Reading the interface between a nanobody and an archaeal PemK/MazF toxin

Our target is an archaeal toxin of the PemK/MazF family, part of a type II toxin-antitoxin system. The site combines a strand near its C-terminal end, a glycine-containing loop and the N-terminal segment. The binder is a nanobody of 114 residues.

Target sequence: MADEPAFERGHVIWHDGLFKTTARPWFVLSDDGHPFHGEEYLVAGVTTTQRPDAIELSETGWVVGGLPEPSYVSPWFVTTLKHADIDQGIGMVTDDLSATVCETVRTYLS

Starting nanobody: QVQLVETGGGLVQPGGSLRLSCTASGFNIRYFLLTWYRQAPGKQRELVAVINSKGGSTNYTDSVRGRFTISRDNTKNMVYLQMNSLKPEDTAVYYCNVGPGASWGQGTQVTVSS

Predicted structure:
């Protein structure tokens, strides 16, 4: 852990899901303003199910990396993940897409 | 500017070897799962090899297992594919990427011809 870099807002990562079936992707919402940055992260779930108000991770939205299926961020599905439970990063998205995701999450909390 | 640039392709005889390099710029590969894919003319792009972010775990498609080796150098921001015992069926454009990838560079052409 101490010898690994902290994940950054806009990274998409693999983590074993809460349902114990397969690793599932998560979108990193938090940055170095998080009091436990590098150890824990606020994240939003990513799914292949297209739902109203979900935010598409389009081909042009990826700076690098991607997912094998069309995928969507669920901005209402927010949790904390520990760094130790994250397998690895699989991509990162544009600043514009990150801002859209984060702003949408914020509107659900205000 | 974020880029992945593949080099090291060429024309080689069956049984020969090539080492492909992938240079990343504008981002740090150490966070990420890295992959090599290839695409032969008229075929879909296929996964060839994968290496985890720490470098300790690798996997390969069956047709290249034992002949190809993926490696990474996080300090140089590079990923490699050592290809030995090359066969005509390995002829393709080879691409590196992060994970499954969404967009693709130019790749590097590997041609194995007698």
């Amino acid at each position: 852990m101490a010898d690994e870099p902290a994940f950054e807002r806009g990274h998409v990562i693999w983590h074993d899901g809460l349902f114990k079936t397969t690793a599932r992707p998560w979108f990193v919402l938090s940055d170095d303003g998080h009091p436990f940055h590098g150890e824990e992260y606020l994240v939003a779930g990513v799914t292949t199910t297209q739902r109203p108000d979900a935010i598409e991770l389009s081909e042009t939205g990826w700076v690098v990396g991607g997912l094998p299926e069309p995928s969507y961020v669920s901005p209402w599905f927010v949790t904390t993940l520990k760094h130790a439970d994250i397998d690895q990063g699989i991509g990162m998205v544009t600043d514009d897409l990150s801002a859209t995701v984060c702003e949408t999450v914020r509107t659900y909390l205000s | 500017q974020v880029q992945l640039v593949e080099t090291g392709g060429g024309l080689v005889q069956p049984g020969g070897s090539l080492r492909l390099s992938c240079t990343a710029s504008g981002f740090n590969i150490r966070y990420f799962l890295l992959t090599w894919y290839r695409q032969a003319p008229g075929k879909q792009r296929e996964l060839v090899a994968v290496i985890n972010s720490k470098g300790g775990s690798t996997n390969y498609t069956d047709s290249v297992r034992g002949r190809f080796t993926i490696s990474r150098d996080n300090t140089k921001n590079m990923v490699y594919l050592q290809m030995n015992s090359l066969k005509p069926e390995d002829t393709a454009v080879y691409y590196c990427n992060v994970g499954p990838g969404a967009s693709w560079g130019q790749g590097t052409q590997v041609t194995v011809s007698s």

Numbering runs sequentially along each chain, with no antibody scheme. Every structure and binding effect here is a computational prediction, and none comes from experiment.

At the start, the binder's CDR1 lies along target Q88 to M92 and reaches target P5 to H11. CDR2 meets target Q88 and E4, while CDR3 follows the target loop from W62 to P68. Replacements always name binder residues. A script chooses them, and each variant is compared with the running best, initially the starting nanobody.

1. We begin with S53A/P100Y/A102S. In CDR2, the S53 backbone hydrogen-bonds to target Q88. In CDR3, P100 rests against target G66, L67 and P68, while A102 touches target W62 and pairs backbones with G65. Computed binding goes up, and this becomes the running best. A53 and S102 retain the old contacts, and Y100 adds a backbone hydrogen bond with target G66. Unlike proline, tyrosine has an amide hydrogen to donate, a plausible source of the gain, though no replacement is tested alone.

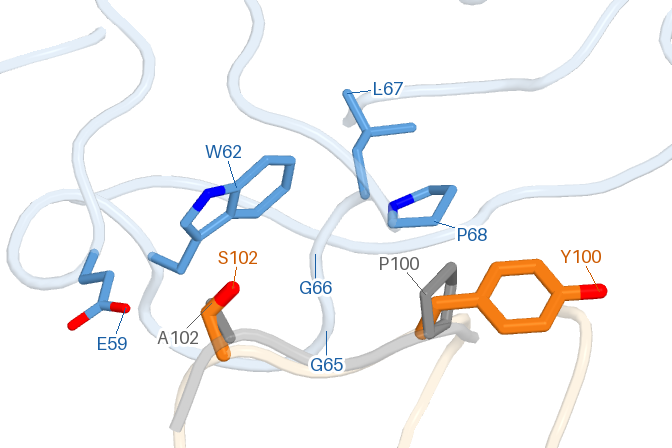
P100Y and A102S beside target W62 and G65 to P68, with old side chains gray, new ones orange and target residues blue. Dashes in these pictures mark polar contacts in a single prediction; the description keeps to bonds found in a majority of the models.

2. Next comes R30D/V98W/Y100D. R30 forms a salt bridge with target E4, V98 nestles against target V64, G65 and I90, and Y100 meets target G66 and P68. Computed binding goes down sharply, and the nanobody cannot be placed reliably. Aspartate could repel target E4, and tryptophan may overfill the valine's space, but these remain guesses.

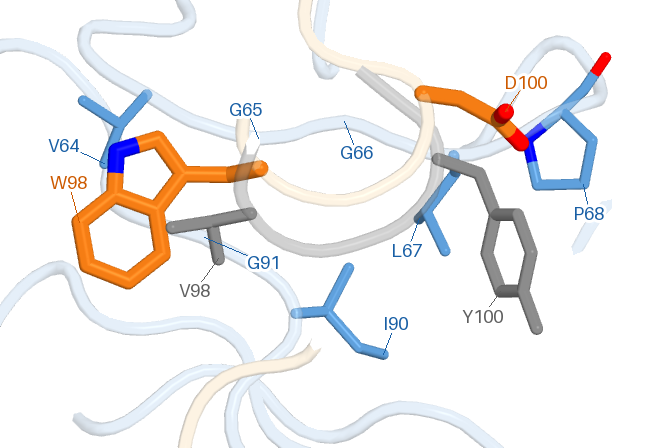
V98W and Y100D with target V64 to P68, I90 and G91.

3. In F27P/G99E/G101N, F27 starts against target M92, G99 grazes target G66 and I90, and G101 grazes target G65 and G66. The result is a large drop in computed binding, with no dependable pose. Glycine allows backbone shapes that other residues resist, so losing both may distort CDR3; proline could also disturb CDR1.

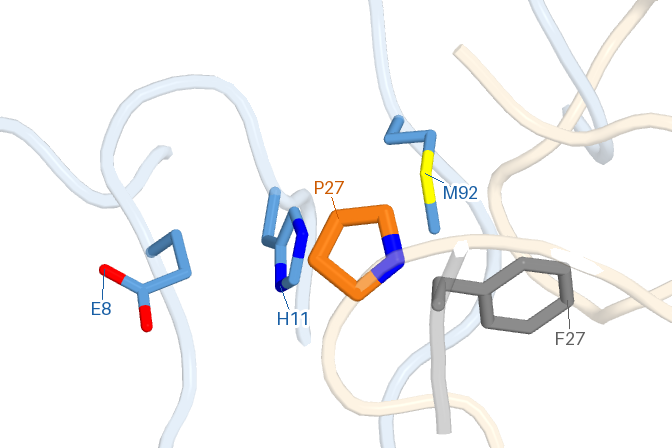
F27P near target E8, H11 and M92, with the variant laid onto the earlier design's pose.

4. Consider F32Y/L33S/G99S. F32 contacts target F7, H11, G89 and M92; L33 lies on target Q88 and pairs backbones with G89; G99 makes only glancing contact. Computed binding goes down a long way. Y32 shifts toward target V64, I90 and G91, and S33 hydrogen-bonds to Q88 but loses the G89 pairing. S99 adds little. CDR1 seems to sit less well along the target strand.

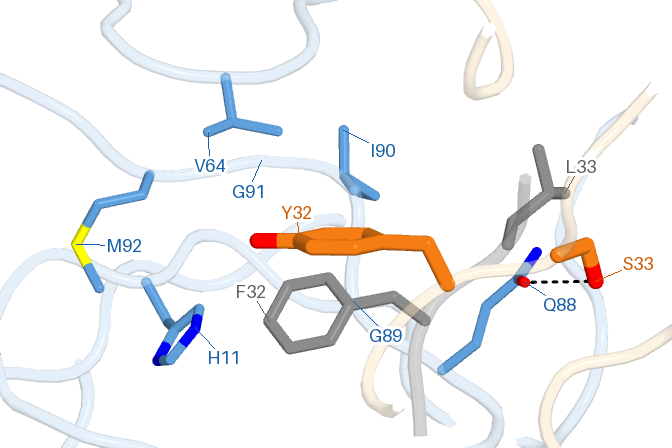
F32Y and L33S with target H11, V64 and Q88 to M92.

5. Now take K54L/N97H/S103G. All the old residues hydrogen-bond to target backbone: K54 at A84 and I86, N97 at G65, and S103 at V63. Computed binding falls steeply. None of the new residues holds a steady contact. Exposed backbone needs polar partners, so the lost bonds probably matter, though we cannot rank them.

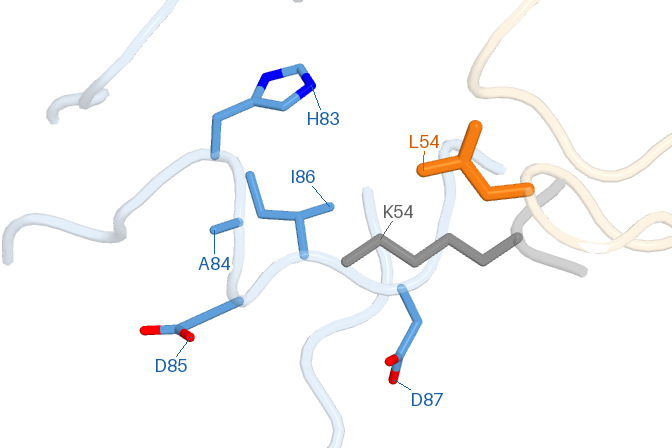
K54L beside target H83 to D87.

6. With F27L/N97R/V98M, we alter F27 on target M92, N97 at the target G65 backbone, and V98 against target V64, G65 and I90. Down goes computed binding, by a wide margin. L27 only brushes the target, R97 finds no stable partner, and M98 moves to target G91. Binder S103 also loses its bond to target V63, suggesting that longer side chains unsettle CDR3.

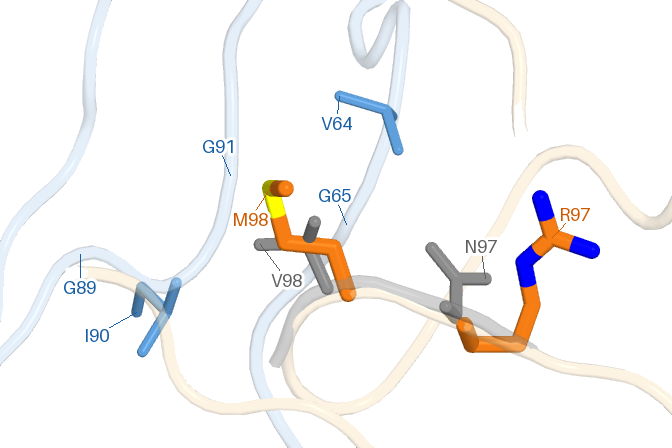
V98M and N97R with target V64, G65 and G89 to G91.

7. L33T/N52A changes two neighbours of target Q88: L33 packs against it, and N52 both packs and hydrogen-bonds. Computed binding goes down heavily. T33 keeps the backbone pairing with target G89 but leaves Q88, which A52 scarcely reaches. The shorter side chains likely leave that glutamine poorly covered.

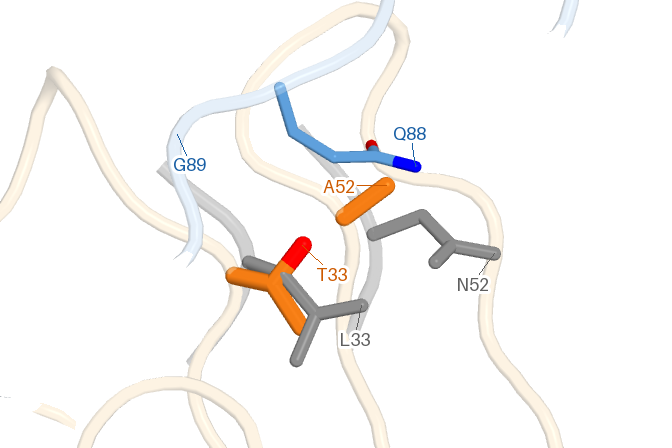
L33T and N52A beside target Q88 and G89.

8. In F27G/L33V/G99S, the old contacts are F27 with target M92, L33 with target Q88 and G89, and G99, faintly, with target G66 and I90. Computed binding takes a large fall. G27 loses touch, and binder V2 lets go of target V63 and M92. Yet V33 retains the leucine's contacts, and S99 gains hydrogen bonds to the target G66 and I90 backbone. Those bonds may not repay the lost packing or a strained loop.

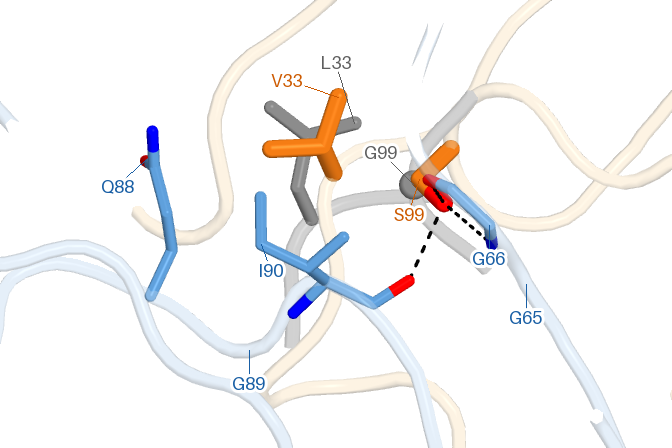
L33V and G99S with target G65, G66 and Q88 to I90.

9. F32Y/L33V/N52H replaces the ring against target F7, H11, G89 and M92, along with L33 and N52 at target Q88. Computed binding ends up much lower. Y32 hydrogen-bonds to target H11 but leaves F7, V33 adds target I90, and H52 touches Q88 without a hydrogen bond. That lost bond may contribute, but the contacts do not explain so large a drop.

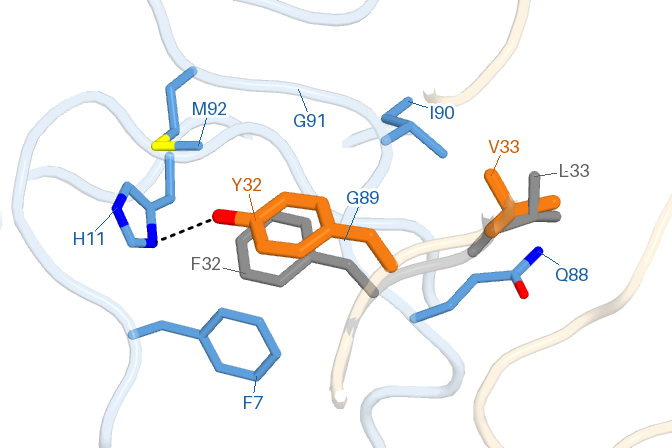
F32Y and L33V with target F7, H11 and Q88 to M92.

10. We turn to F27R/S102W. F27 leans on target M92, while S102 touches target W62 and pairs backbones with G65. Computed binding goes down drastically, and no credible pose emerges. Tryptophan may be too bulky where the backbones meet so closely; the arginine's share is unknown.

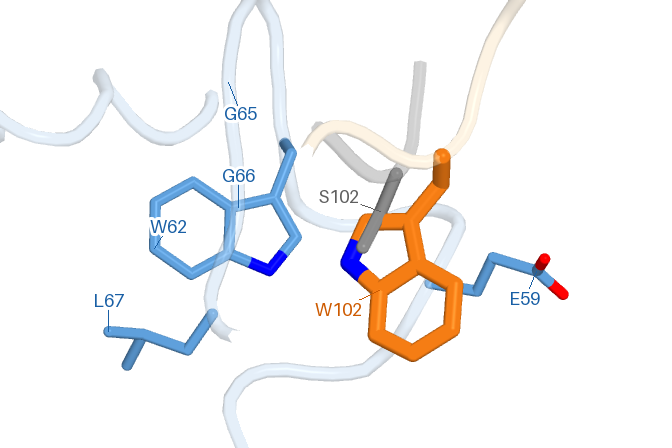
S102W with target E59, W62 and G65 to L67.

11. In R30S/L33M, R30 has been bridging to target E4 and touching P5, and L33 has been meeting target Q88 and G89. Computed binding goes up, giving a new running best. S30 gives up the salt bridge, M33 preserves the leucine's contacts, and binder Y31 gains hydrogen bonds to target E8 and the A6 backbone. The bridge is therefore dispensable here. Flexible methionine may let CDR1 settle better, although either replacement could be responsible.

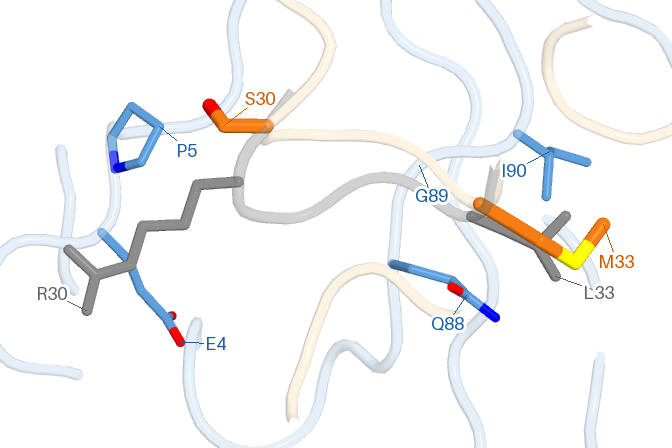
L33M and R30S with target E4, P5 and Q88 to I90.

12. Next is F27K/Y31L/G55D. F27 lies against target V64 and M92, and G55 has no steady partner. Y31 contacts target P5, F7 and H11 and hydrogen-bonds with A6, E8 and G89. Computed binding rises, and we carry all three replacements forward as the running best. K27 still reaches target M92, while D55 stays clear. L31 keeps the G89 backbone pairing and fits among target P5, A6, F7 and H83, and binder N52 gains a hydrogen bond to target D87. Leucine may suit that largely nonpolar patch, though its effect is not isolated.

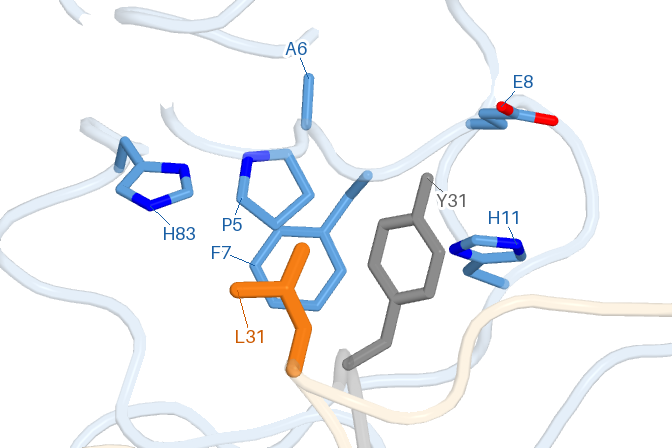
Y31L with target P5 to E8, H11 and H83.

13. For S30K/N52R/S102A, S30 begins just brushing target P5, N52 bonds to target D87 and touches Q88, and S102 meets target W62 and G65. Computed binding goes down. K30 packs against P5, but R52 loses the D87 bond despite its complementary charge. A102 keeps the backbone pairing but lacks serine's additional bond to G65. Those missing polar contacts probably outweigh the added packing.

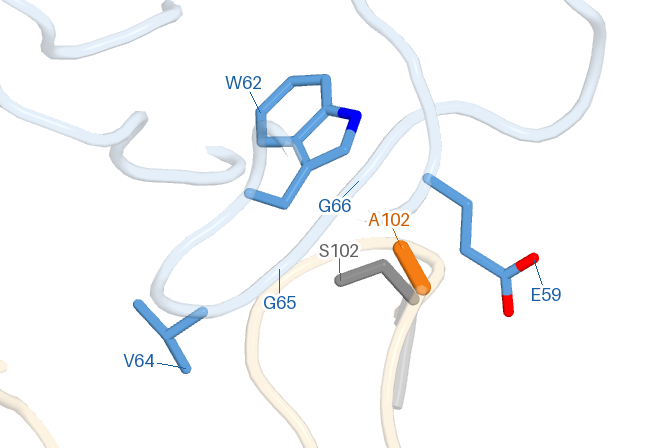
S102A with target E59, W62 and V64 to G66.

14. Now L31Y/G99F/Y100S. L31 occupies the patch around target F7 and H83, G99 skims target G66 and I90, and Y100 pairs with target G66 and covers L67 and P68. We see a severe fall in computed binding and no trustworthy placement. Tyrosine at 31 was accommodated earlier, so suspicion falls more on crowding at 99 or the missing ring at 100.

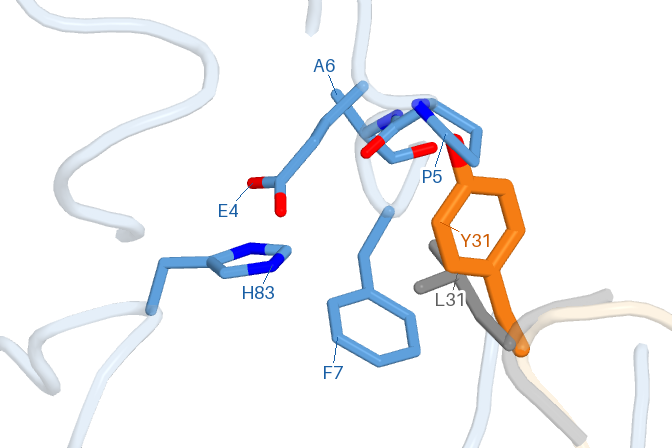
L31Y near target E4 to F7 and H83, with the variant laid onto the earlier design's pose.

15. L31Y/N59S/Y100F changes L31 by target F7 and H83, N59 in faint contact with target F19, and Y100 over target L67 and P68. Computed binding declines. Y31 regains target H11 and E8 but loses A6 and H83, and S59 has no steady contact. F100 preserves the tyrosine's contacts and adds target L18. That points tentatively to leucine being the better fit at 31.

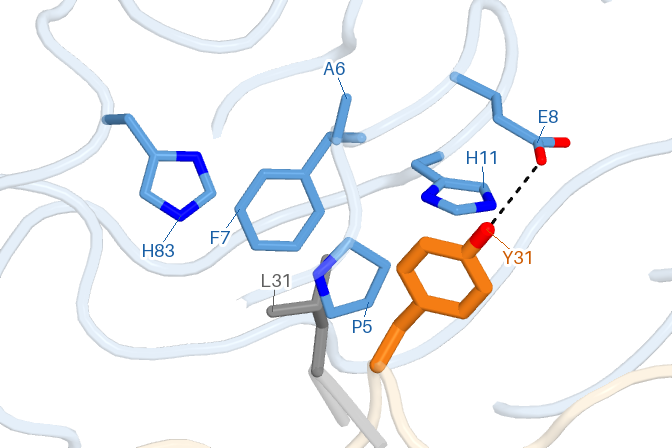
L31Y with target P5 to E8, H11 and H83.

16. In N52F/V98L/Y100H, N52 starts at target D87 and Q88, V98 at target V64 and G65, and Y100 along target G66 to P68. Here computed binding goes down. H100 retains the old contacts, but F52 cannot hydrogen-bond to D87, and L98 leaves G65. Binder M33 and K54 also lose bonds to target Q88 and I86, so a weaker polar network is a likely cause.

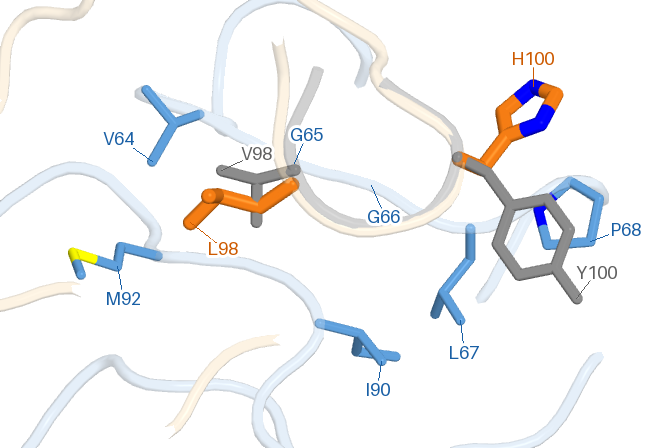
V98L and Y100H with target V64 to P68, I90 and M92.

17. Take L31V/G99F/S102N. L31 touches target P5 to F7 and H83, G99 lies lightly by target G66 and I90, and S102 bonds to target G65 beside W62. Computed binding drops far below the running best, leaving the pose uncertain. As before, phenylalanine at 99 accompanies an unreliable placement, which suggests crowding without excluding the other replacements.

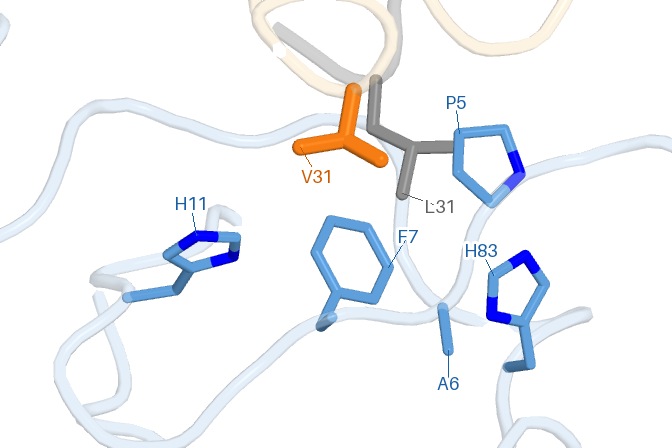
L31V with target P5 to F7, H11 and H83.

18. F32S/G99S replaces F32, spread over target H11 and G89 to M92, and G99, which hardly touches the target. The loss in computed binding is large, and no reliable pose is found. Earlier variants with S99 still had defined poses, so stripping away the broad ring at 32 probably adds to the damage.

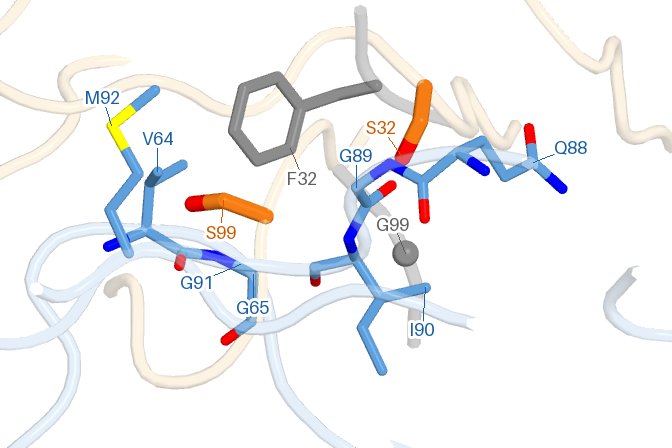
F32S and G99S with target V64, G65 and Q88 to M92, the variant laid onto the earlier design's pose.

19. With G99N/Y100I/S102T, we change G99 near target G66 and I90, Y100 along target G66 to P68, and S102 at target W62 and G65. Computed binding goes down steeply. N99 gains hydrogen bonds to the G66 and I90 backbone, but I100 loses L67, and T102 loses the backbone-to-backbone bond with G65. Side chains that branch next to the backbone, together with the missing glycine, may bend CDR3 out of register.

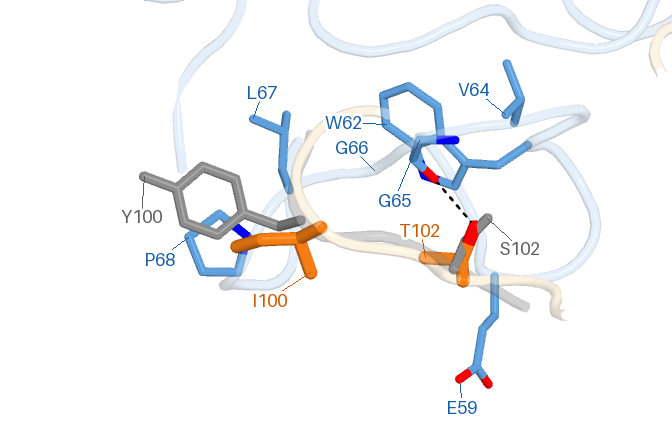
Y100I and S102T with target E59, W62 and V64 to P68.

The best design overall is variant 12, which carries F27K/R30S/Y31L/L33M/S53A/G55D/P100Y/A102S. Its computed binding is far above that of the start, and its interface is predicted with confidence.

Final nanobody: QVQLVETGGGLVQPGGSLRLSCTASGKNISLFMLTWYRQAPGKQRELVAVINAKDGSTNYTDSVRGRFTISRDNTKNMVYLQMNSLKPEDTAVYYCNVGYGSSWGQGTQVTVSS

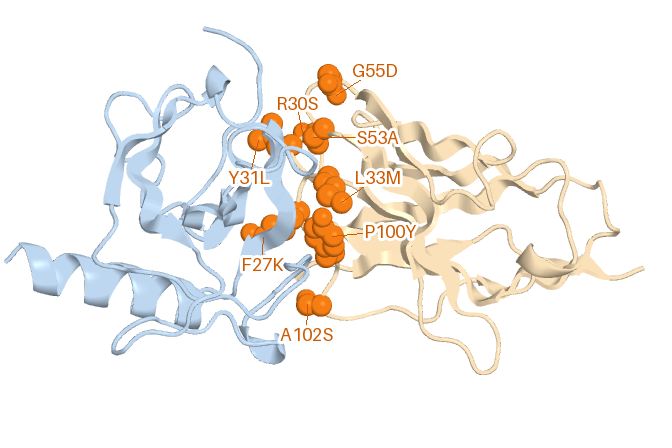
The whole final complex, with the target pale blue, the binder pale orange and side chains that differ from the start as orange spheres.

So what does this target want? Since replacements always came in groups, preferences at single positions are inferences. The predictions favor backbone pairing in two places: binder 31 and 33 with target G89, and binder 100 and 102 with target G65 and G66.

Around the first pairing, they favor leucine at binder 31 against target P5 to F7 and H83, phenylalanine at 32 across target H11 and G89 to M92, and a long nonpolar side chain at 33, preferably methionine, over target Q88. Binder N52 and K54 supply polar partners for target D87 and the A84 and I86 backbone. Around the second, they favor compact valine at binder 98, a ring such as tyrosine at 100 over target L67 and P68, and small, polar serine at 102.

The predictions argue against shortening binder 33, swapping out F32 or N52, or enlarging 98 and 102. Above all, they favor keeping glycine at binder 99. It hardly touches the target, yet every variant replacing it loses much of its computed binding, even when new hydrogen bonds appear.